The target is RimM, a ribosome maturation factor from a gammaproteobacterium, and the binder is an antibody Fv. Every structure and binding outcome here is a computational prediction, not an assay result.

Target: MPEPGSCQGRDVVQVGTVTGVFGLKGWVKVFSYTDPIESIVDYQPWLIKRGESEQLAEVAQARCQSKKIQVRMRGYDTRDQAEALVGMEIWVERQLFSALDEDEYYWFELKGLAVVNELNERLGTMDSVLETGANDVLVVVPDPTSIDQQERLIPYVQSEVVNKVDLKSGLIRVNWPRDY

Starting Fv: VH: QVQLTESGPGLVAPSQSLSITCTVSGFELTAFQTHWVRQPPGKGLEWLVVISVSGRTKYNSALKSRLSISKDNSKSQVFLKMNSLQTDDTAMYYCARGPSFGYWGQGTTLTVSS VL: DIELTQSPATLSVTPGDSVSLSCRASQSVSYYLHWYQQKSHESPRLLIKYTSRSASGIPSRFSGSGSGTDFTLSINSVETEDFGMYFCQQSLLGRSTFGGGTKLEIK

The two are predicted to dock like this:
Amino acid sequence: MPEPGSCQGRDVVQVGTVTGVFGLKGWVKVFSYTDPIESIVDYQPWLIKRGESEQLAEVAQARCQSKKIQVRMRGYDTRDQAEALVGMEIWVERQLFSALDEDEYYWFELKGLAVVNELNERLGTMDSVLETGANDVLVVVPDPTSIDQQERLIPYVQSEVVNKVDLKSGLIRVNWPRDY
Amino acid sequence: QVQLTESGPGLVAPSQSLSITCTVSGFELTAFQTHWVRQPPGKGLEWLVVISVSGRTKYNSALKSRLSISKDNSKSQVFLKMNSLQTDDTAMYYCARGPSFGYWGQGTTLTVSS
Amino acid sequence: DIELTQSPATLSVTPGDSVSLSCRASQSVSYYLHWYQQKSHESPRLLIKYTSRSASGIPSRFSGSGSGTDFTLSINSVETEDFGMYFCQQSLLGRSTFGGGTKLEIK
């Protein structure tokens, strides 16, 4: 049984990073990889990591305004303590992502997956998501086994464009011709 | 000073609907999820529903056809509705901040009686 | 949904006794298991979160252990203010659930 404060042997996913400090009372700035970005605080406790160093942390207070996330973690009450957190990665157990939270889970689970179209042509590797006013867009970058060296912007429209995400096989299947 | 305060109608006739409000202070609904939990007199705790930071919801599966939850982040209020009330819906209704419930309201009593 | 079964339903003890309360989950909840105390006419009070971590202000005589499906709340040397109801709660899968409770009462 894994002990609290360890991620070794667990199925975990990175959901953010600590990017800086704010003020004098232990607050930090957090860059969230979740969509929407404030959902990161729903997934607790956090496993915070730097290299081989890892520990569990709990959010004691949070402010989430104007797409900025500021957090005070329990036990980190001074600026010096907060500065020790800068650069730490924030991870959570994959089990926290239920089927009802799939969209938030998919953005982080999709990074690094192979993207293939209906003709089994490999379009590239999923790199990131661009937020738009209508649909989010998958940024698919070429890799050494891709059909070509073109970057593609593929709208995330379930069933119409994105047919299947197969995490077990590491694939995203899309209805997207190579020449789009 | 985290606080949650429930307010509701107290007494409701069978077949009518419940509307109760949780007003929070000391934290933002954009930063923490809110749950509803009820407790019939002399009985245990029954989880009802959560509304997440982003507004997504999950319901007790036995009650989902009768429940709805919403919130207004700017007013720091979370709203619970329950339709088709019966006498066994009589209970204390609590709101709580999750996912572990370190902060609870004092609760509001609902009596369903003709 | 995950069912949590608490046992025993009632536990009668004398102050000074040490006791263990059990919570068993119908499927693994990893370490996402929390314990609450509730006294008459009061809101529940969080005692232990995430299996074994004490909530703020909780006396050290309360401790939690377990993993997966089997969890225990231990009270070392029960005090008179400890009598009341005890509930477990899981928060792993989206629909949270509570156990049926254990009543701790004076013998």
């Amino acid at each position: 049984m894994p002990e609290p404060g360890s991620c070794q042997g667990r199925d975990v996913v990175q959901v953010g990073t600590v990017t800086g400090v704010f003020g004098l009372k232990g607050w930090v700035k957090v860059f969230s990889y979740t969509d929407p970005i404030e959902s990161i605080v729903d997934y607790q406790p956090w496993l915070i990591k730097r290299g081989e160093s890892e520990q569990l942390a709990e959010v004691a207070q949070a402010r989430c305004q104007s797409k900025k996330i500021q957090v005070r973690m329990r036990g980190y009450d001074t600026r010096d303590q907060a500065e020790a957190l800068v650069g730490m990665e924030i991870w959570v157990e994959r089990q926290l992502f239920s089927a009802l939270d799939e969209d938030e889970y998919y953005w982080f689970e999709l990074k690094g997956l192979a993207v293939v179209n209906e003709l089994n042509e490999r379009l590239g590797t999923m790199d990131s998501v661009l937020e738009t006013g209508a649909n989010d867009v998958l940024v698919v970058v070429p890799d050494p086994t891709s059909i070509d060296q073109q970057e593609r912007l593929i709208p995330y429209v379930q069933s119409e464009v994105v047919n299947k995400v197969d995490l077990k096989s590491g694939l995203i299947r899309v209805n997207w011709p190579r020449d789009y | 000073q985290v606080q949650l305060t429930e307010s509701g109608p107290g007494l409701v006739a069978p077949s009518q609907s419940l509307s109760i409000t949780c007003t929070v202070s000391g934290f933002e609904l954009t930063a923490f999820q809110t749950h509803w939990v009820r407790q019939p007199p002399g009985k245990g705790l029954e989880w009802l529903v959560v509304i997440s930071v982003s507004g997504r919801t999950k319901y007790n599966s036995a009650l989902k056809s009768r429940l709805s939850i919403s919130k207004d982040n700017s007013k720091s209020q979370v709203f619970l509705k329950m339709n088709s009330l019966q006498t066994d819906d009589t209970a204390m209704y609590y709101c709580a901040r999750g996912p572990s419930f370190g902060y609870w309201g004092q609760g509001t009593t609902l009596t369903v009686s003709s | 949904d995950i069912e949590l079964t608490q046992s025993p339903a009632t536990l009668s003890v004398t102050p000074g006794d040490s006791v263990s309360l059990s919570c068993r989950a119908s499927q693994s909840v990893s370490y996402y298991l929390h314990w609450y105390q509730q006294k008459s006419h009061e809101s529940p009070r969080l005692l232990i979160k995430y299996t074994s971590r004490s909530a703020s202000g909780i006396p050290s005589r309360f401790s939690g252990s377990g993993s997966g499906t089997d969890f225990t709340l231990s009270i070392n040397s029960v005090e008179t203010e400890d009598f009341g109801m005890y509930f477990c709660q899981q928060s792993l899968l989206g629909r949270s659930t509570f156990g049926g409770g254990t009543k701790l009462e004076i013998k």

At the starting site, the heavy chain meets a target helix bearing Glu38 and Asp42 and a strand around Ala62. The light chain covers Pro45, Glu58, Glu93 and Leu96. Numbering is sequential along each chain, and residues not marked heavy or light are the target's. The starting Fv is the first lead.

## Mutant 1

The predicted verdict on heavy Thr30Leu with Gln33Val is greatly reduced binding. No reliable pose emerges. Heavy Thr30 has no steady contact to lose, but valine cannot replace the hydrogen bond from heavy Gln33 to Asp42, which may contribute.

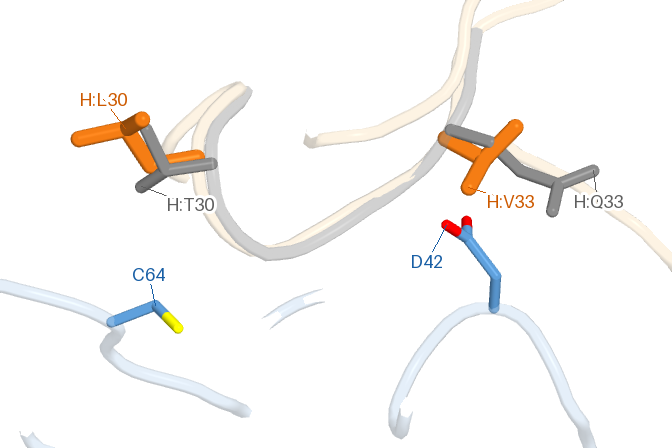
Heavy Gln33Val and Thr30Leu overlaid on the earlier pose near Asp42 and Cys64, with old side chains gray, new ones orange and target residues blue. Here and below, any dashes link polar atoms that lie close in one sampled model; the text follows the consensus of the predictions, so the two can differ.

## Mutant 2

Heavy Ala31Ser with light Ser30Thr and Tyr32Trp is predicted to be strongly affinity-lowering. The original residues, respectively, touch Ala62, hydrogen-bond to Glu93, and rest against Glu93 and Leu96. The mutant cannot be placed confidently, so the cause is unclear.

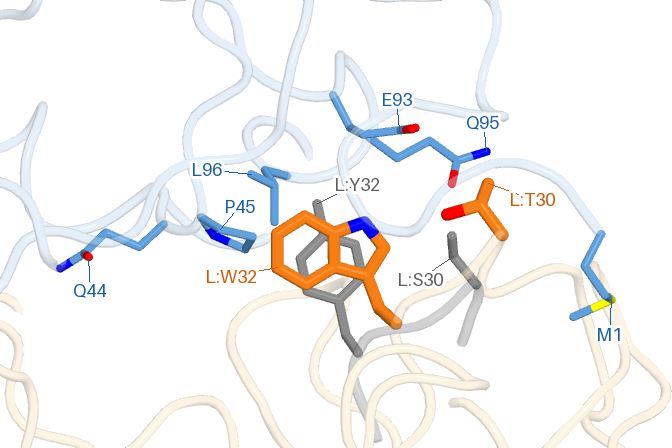
Light Tyr32Trp and Ser30Thr near Glu93 and Leu96.

## Mutant 3

Heavy Ser54Ile with Arg97Pro has little effect on modelled binding. Isoleucine keeps serine's CDR-H2 contact with Pro36 and adds Glu38, while heavy 97 makes no steady contact either way. Heavy Gln33 loses its bond to Asp42, so that bond alone seems unlikely to explain mutant 1.

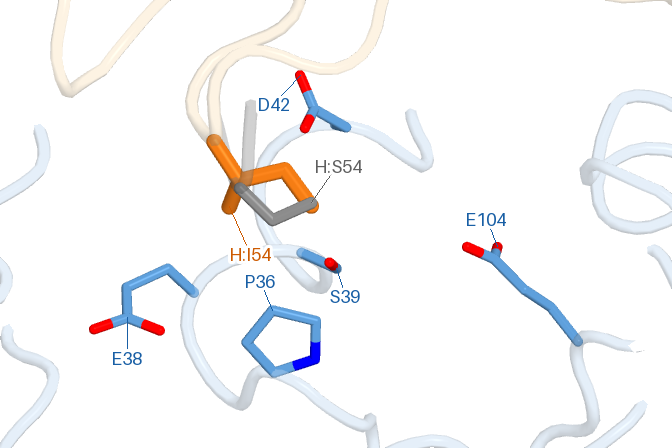
Heavy Ser54Ile near Pro36 and Glu38.

## Mutant 4

Scoring heavy Ala31Gly and Ser52Lys with light Tyr32His suggests better binding. Glycine gives up close packing on Ala62, but heavy Phe32 now reaches it, and heavy Thr30 forms a backbone hydrogen bond with Cys64. Glycine's flexibility may let CDR-H1 settle against the strand. Lysine lies against acidic Asp42, which serine only grazed. Histidine hydrogen-bonds to Glu93 and keeps Leu96. All three changes enter the current lead.

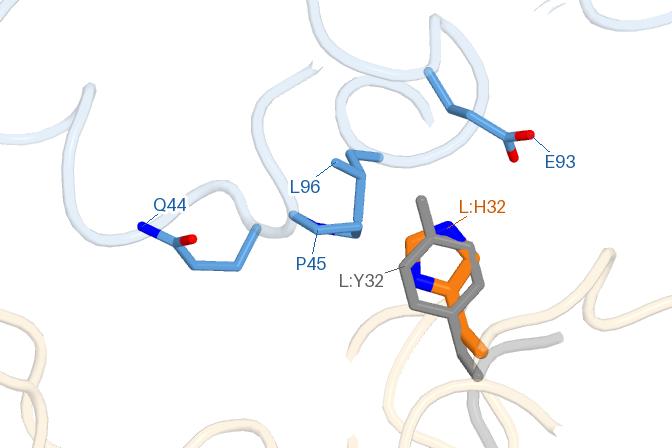
Light Tyr32His near Glu93 and Leu96.

## Mutant 5

The predicted affinity class for heavy Arg56Tyr and Pro99Leu with light Lys49Ala is essentially unaltered. Heavy 56 trades a salt bridge with Glu104 for packing on Tyr106, and leucine retains proline's Gln44 contact. Alanine drops the Glu58 salt bridge, but light Arg95 gains one with Asp101, perhaps compensating.

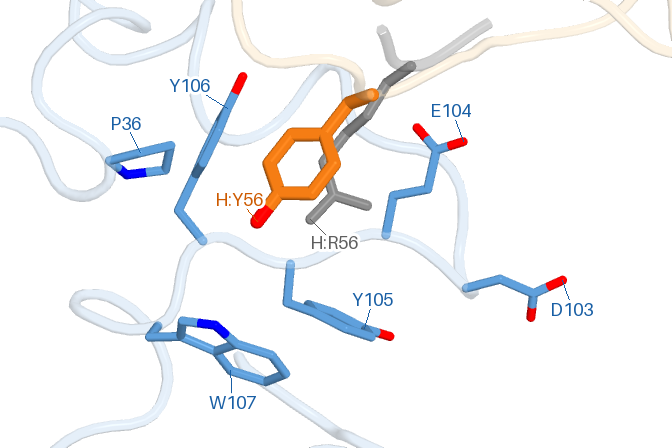
Heavy Arg56Tyr near Glu104 and Tyr106.

## Mutant 6

The computed verdict on heavy Gly31Ser with light Leu93Met is reduced binding. Serine touches Gln61 and hydrogen-bonds to the Ala62 backbone, but heavy Thr30 lets go of Cys64 and heavy Phe32 of Gln61. Methionine, like leucine, only brushes Ser98 and Ala99. The new bond may not repay what its neighbors lose.

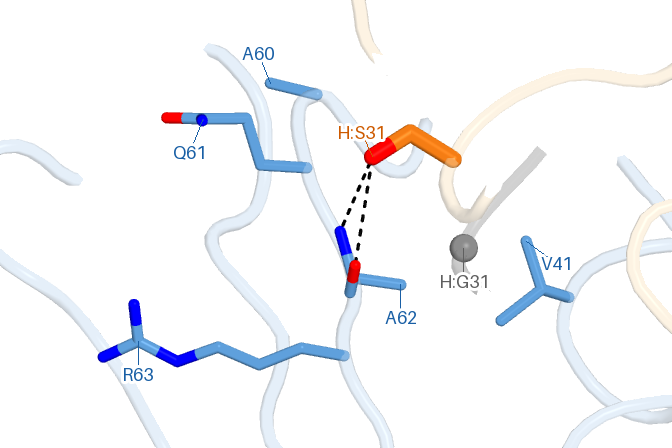
Heavy Gly31Ser near Gln61 and Ala62.

## Mutant 7

Heavy Phe32Ser with light Leu92Tyr is predicted to be affinity-lowering. Serine loses the ring's packing on Gln61 and Ala62, and the Cys64 contact goes too. In CDR-L3, tyrosine only skims Glu93 and Gln95, whereas leucine fits against Gln95 and Leu96. Either loss of nonpolar packing could be responsible.

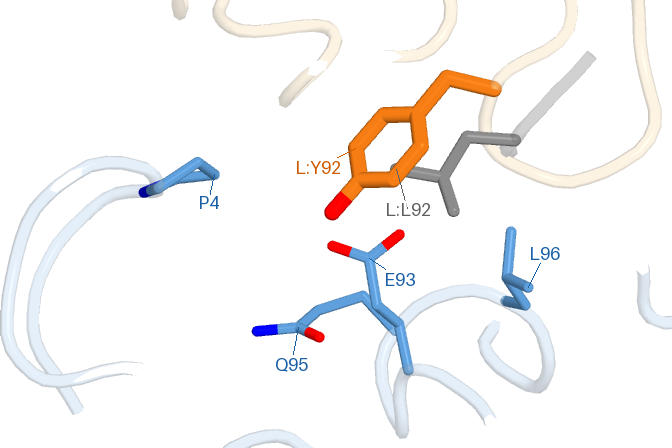
Light Leu92Tyr near Gln95 and Leu96.

## Mutant 8

Heavy Gly31Trp with light Tyr31Phe leaves predicted binding about level. Tryptophan packs against Ala62 and bonds to its backbone, while heavy Thr30 loses Cys64. Phenylalanine keeps tyrosine's contacts and adds Pro4, Leu47 and Leu56. Gains may offset losses, and bulk at heavy 31 is evidently not ruled out.

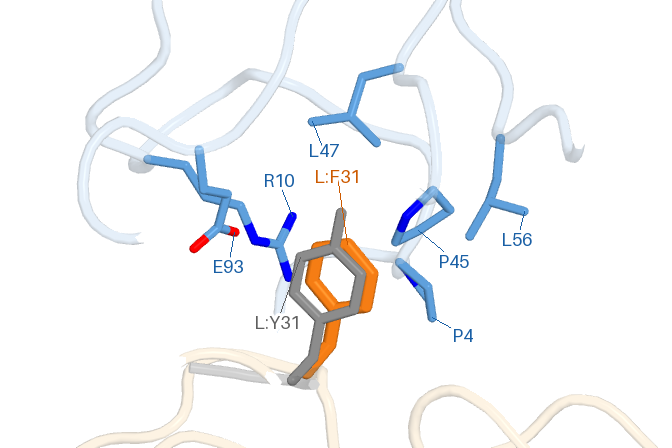
Light Tyr31Phe near Pro4, Pro45, Leu47 and Leu56.

## Mutant 9

Scoring heavy Thr30Ser, Gly31Gln and Ser54Asp suggests far poorer binding. Heavy 30 loses Cys64, and glutamine touches Ala62 while heavy Phe32 loses both Ala62 and Gln61. Aspartate gains a hydrogen bond to Ser39 but puts negative charge beside Asp42. Repulsion plausibly compounds the loosened CDR-H1.

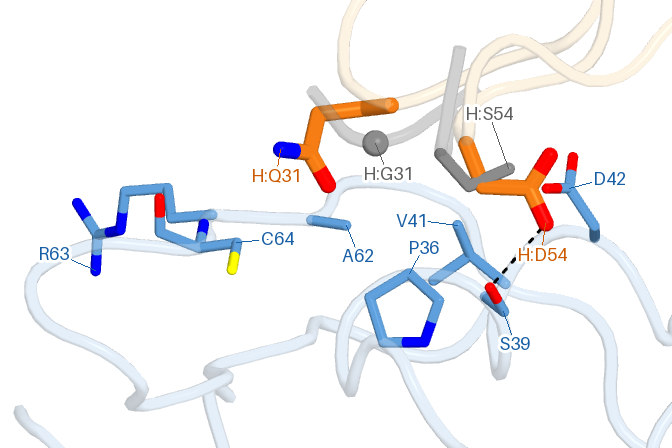
Heavy Ser54Asp and Gly31Gln near Ser39, Asp42 and Ala62.

## Mutant 10

Heavy Gly31Ile with light Ser52Phe falls in the severely compromised class for predicted affinity. Both original residues only graze the target, near Ala62 and Pro4 respectively. A branched side chain might constrain CDR-H1, or the new ring might crowd Pro4, but there is no trustworthy pose to decide.

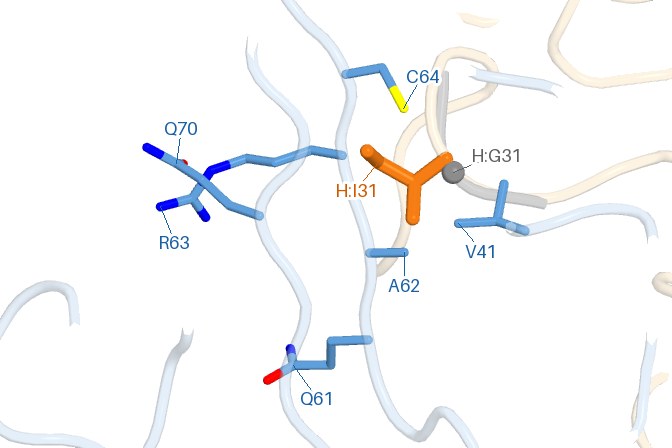
Heavy Gly31Ile overlaid on the earlier pose near Ala62 and Cys64.

## Mutant 11

The modelled verdict on light His32Tyr with Gly94Ala is roughly unchanged binding. Tyrosine packs against Glu93 and Leu96 without histidine's hydrogen bond, and alanine loses a faint touch on Ala99. This near-reversion suggests that mutant 4 owes more to its heavy changes.

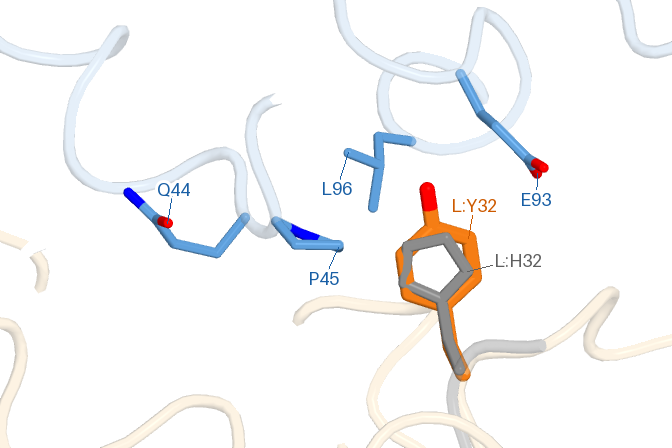
Light His32Tyr near Glu93 and Leu96.

## Mutant 12

Heavy Phe32Met with Pro99Val is predicted to be affinity-preserving. Methionine leaves Gln61 and Ala62 and just reaches Ala60, valine keeps Gln44, and heavy Thr30 loses Cys64. The contacts do not explain why these losses are tolerated.

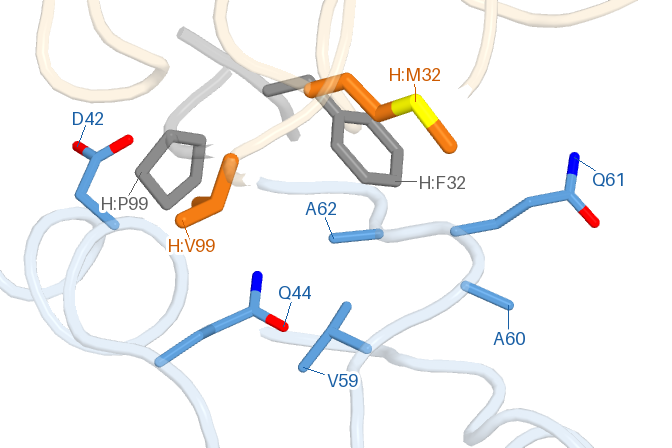
Heavy Phe32Met and Pro99Val near Ala60 and Gln44.

## Mutant 13

Heavy Phe32Tyr with light Ser52Asp sharply weakens predicted binding. Tyrosine hydrogen-bonds to the Ala60 and Gln61 backbone, but the contacts with Ala62 and Cys64 disappear, as does that of heavy Pro99 with Gln44. Aspartate loses serine's faint Pro4 contact. The hydroxyl may shift the loop, or the added charge may suit this acidic target poorly.

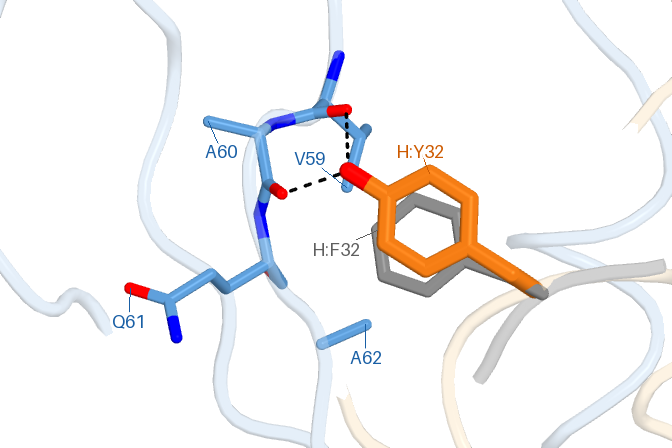
Heavy Phe32Tyr near Ala60, Gln61 and Ala62.

## Mutant 14

Scoring light Tyr31Ile with Arg95Pro suggests better binding. Isoleucine keeps Arg10 and Pro45 but gives up Glu93. Light 95 has no steady contact before or after, though proline may stiffen CDR-L3. Heavy Arg56 gains salt bridges with Asp101 and Asp103, so the benefit may be indirect. Both changes join the current lead.

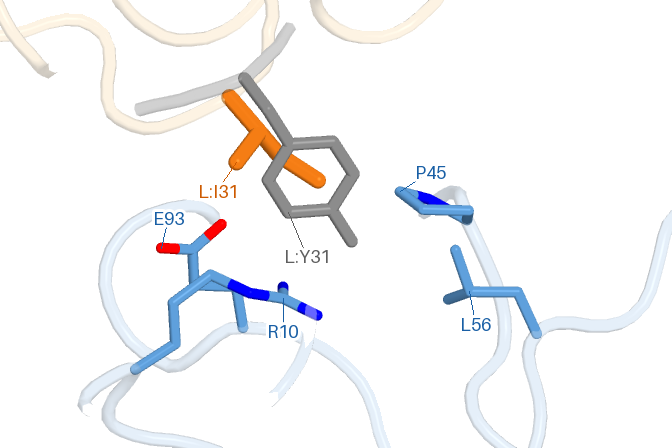
Light Tyr31Ile near Arg10, Pro45 and Glu93.

## Mutant 15

The predicted affinity class for heavy Lys58Tyr with light Arg53Trp is improved. Tyrosine replaces a salt bridge to Asp101 with a hydrogen bond. In CDR-L2, arginine touches Leu56 alone, whereas tryptophan's broad ring covers Leu56, Ala57 and Glu58. That extra coverage may help, though neither change is tested alone. Both pass into the current lead.

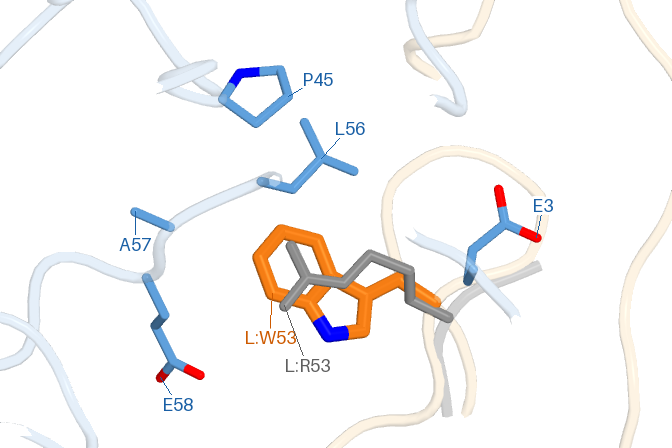
Light Arg53Trp near Leu56, Ala57 and Glu58.

## Mutant 16

The computed verdict on heavy Phe32Asp with light Gly94Phe is reduced binding. Aspartate abandons the ring's packing on Val59, Gln61 and Ala62, and the neighboring contacts with Arg63 and Cys64 vanish. Light 94 makes no steady contact either way, so a charged residue on this partly nonpolar patch is the likelier cause.

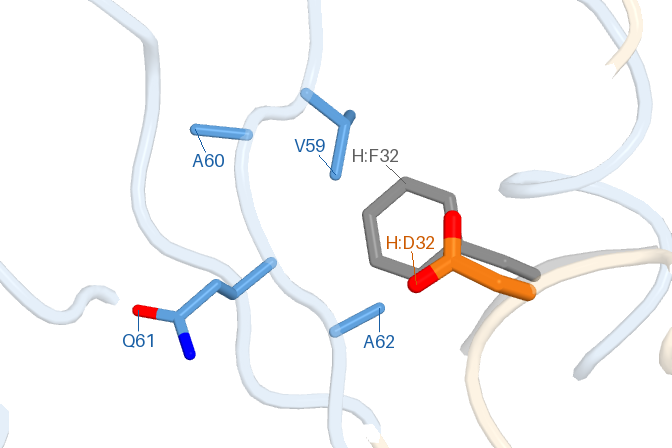
Heavy Phe32Asp near Val59, Gln61 and Ala62.

## The final lead

Mutant 15 is the best design, with a confidently modelled interface and far better predicted binding than the start. It carries heavy Ala31Gly, Ser52Lys and Lys58Tyr, and light Tyr31Ile, Tyr32His, Arg53Trp and Arg95Pro.

Final Fv: VH: QVQLTESGPGLVAPSQSLSITCTVSGFELTGFQTHWVRQPPGKGLEWLVVIKVSGRTYYNSALKSRLSISKDNSKSQVFLKMNSLQTDDTAMYYCARGPSFGYWGQGTTLTVSS VL: DIELTQSPATLSVTPGDSVSLSCRASQSVSIHLHWYQQKSHESPRLLIKYTSWSASGIPSRFSGSGSGTDFTLSINSVETEDFGMYFCQQSLLGPSTFGGGTKLEIK

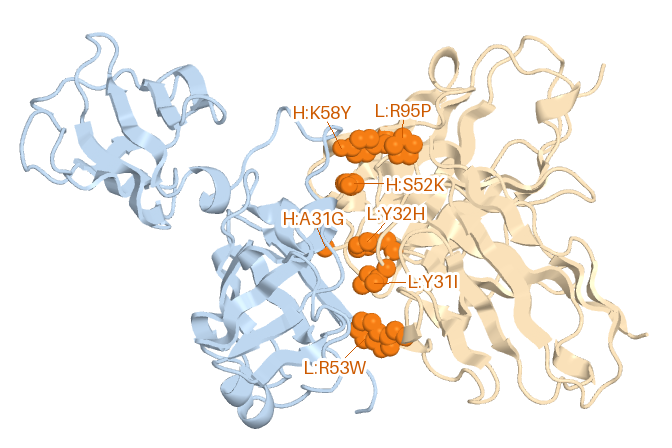
The final complex, with the target pale blue, the binder pale orange and side chains that differ from the start as orange spheres.

## What the target wants

Along the Val59–Cys64 strand, the predictions favor heavy Thr30, a flexible Gly31 and a nonpolar residue at heavy 32, with phenylalanine making more contact than methionine. Around Asp42, Asp101 and Glu104, they favor hydrogen-bond donors and positive charge, supplied by heavy Gln33, Lys52, Arg56 and Tyr58, beside the nonpolar heavy Val53.

On the light chain, they favor nonpolar packing from Ile31 and Tyr50 on Pro45, Trp53 across Leu56–Glu58, and Leu92 against Leu96. Light Ser30 bonds to Glu93, beside either histidine or tyrosine at light 32.

They disfavor polar or charged residues at heavy 32, negative charge beside Asp42, most replacements of heavy Gly31 and the changes tried at light Ser52. Since changes always come in groups, these preferences remain inferences.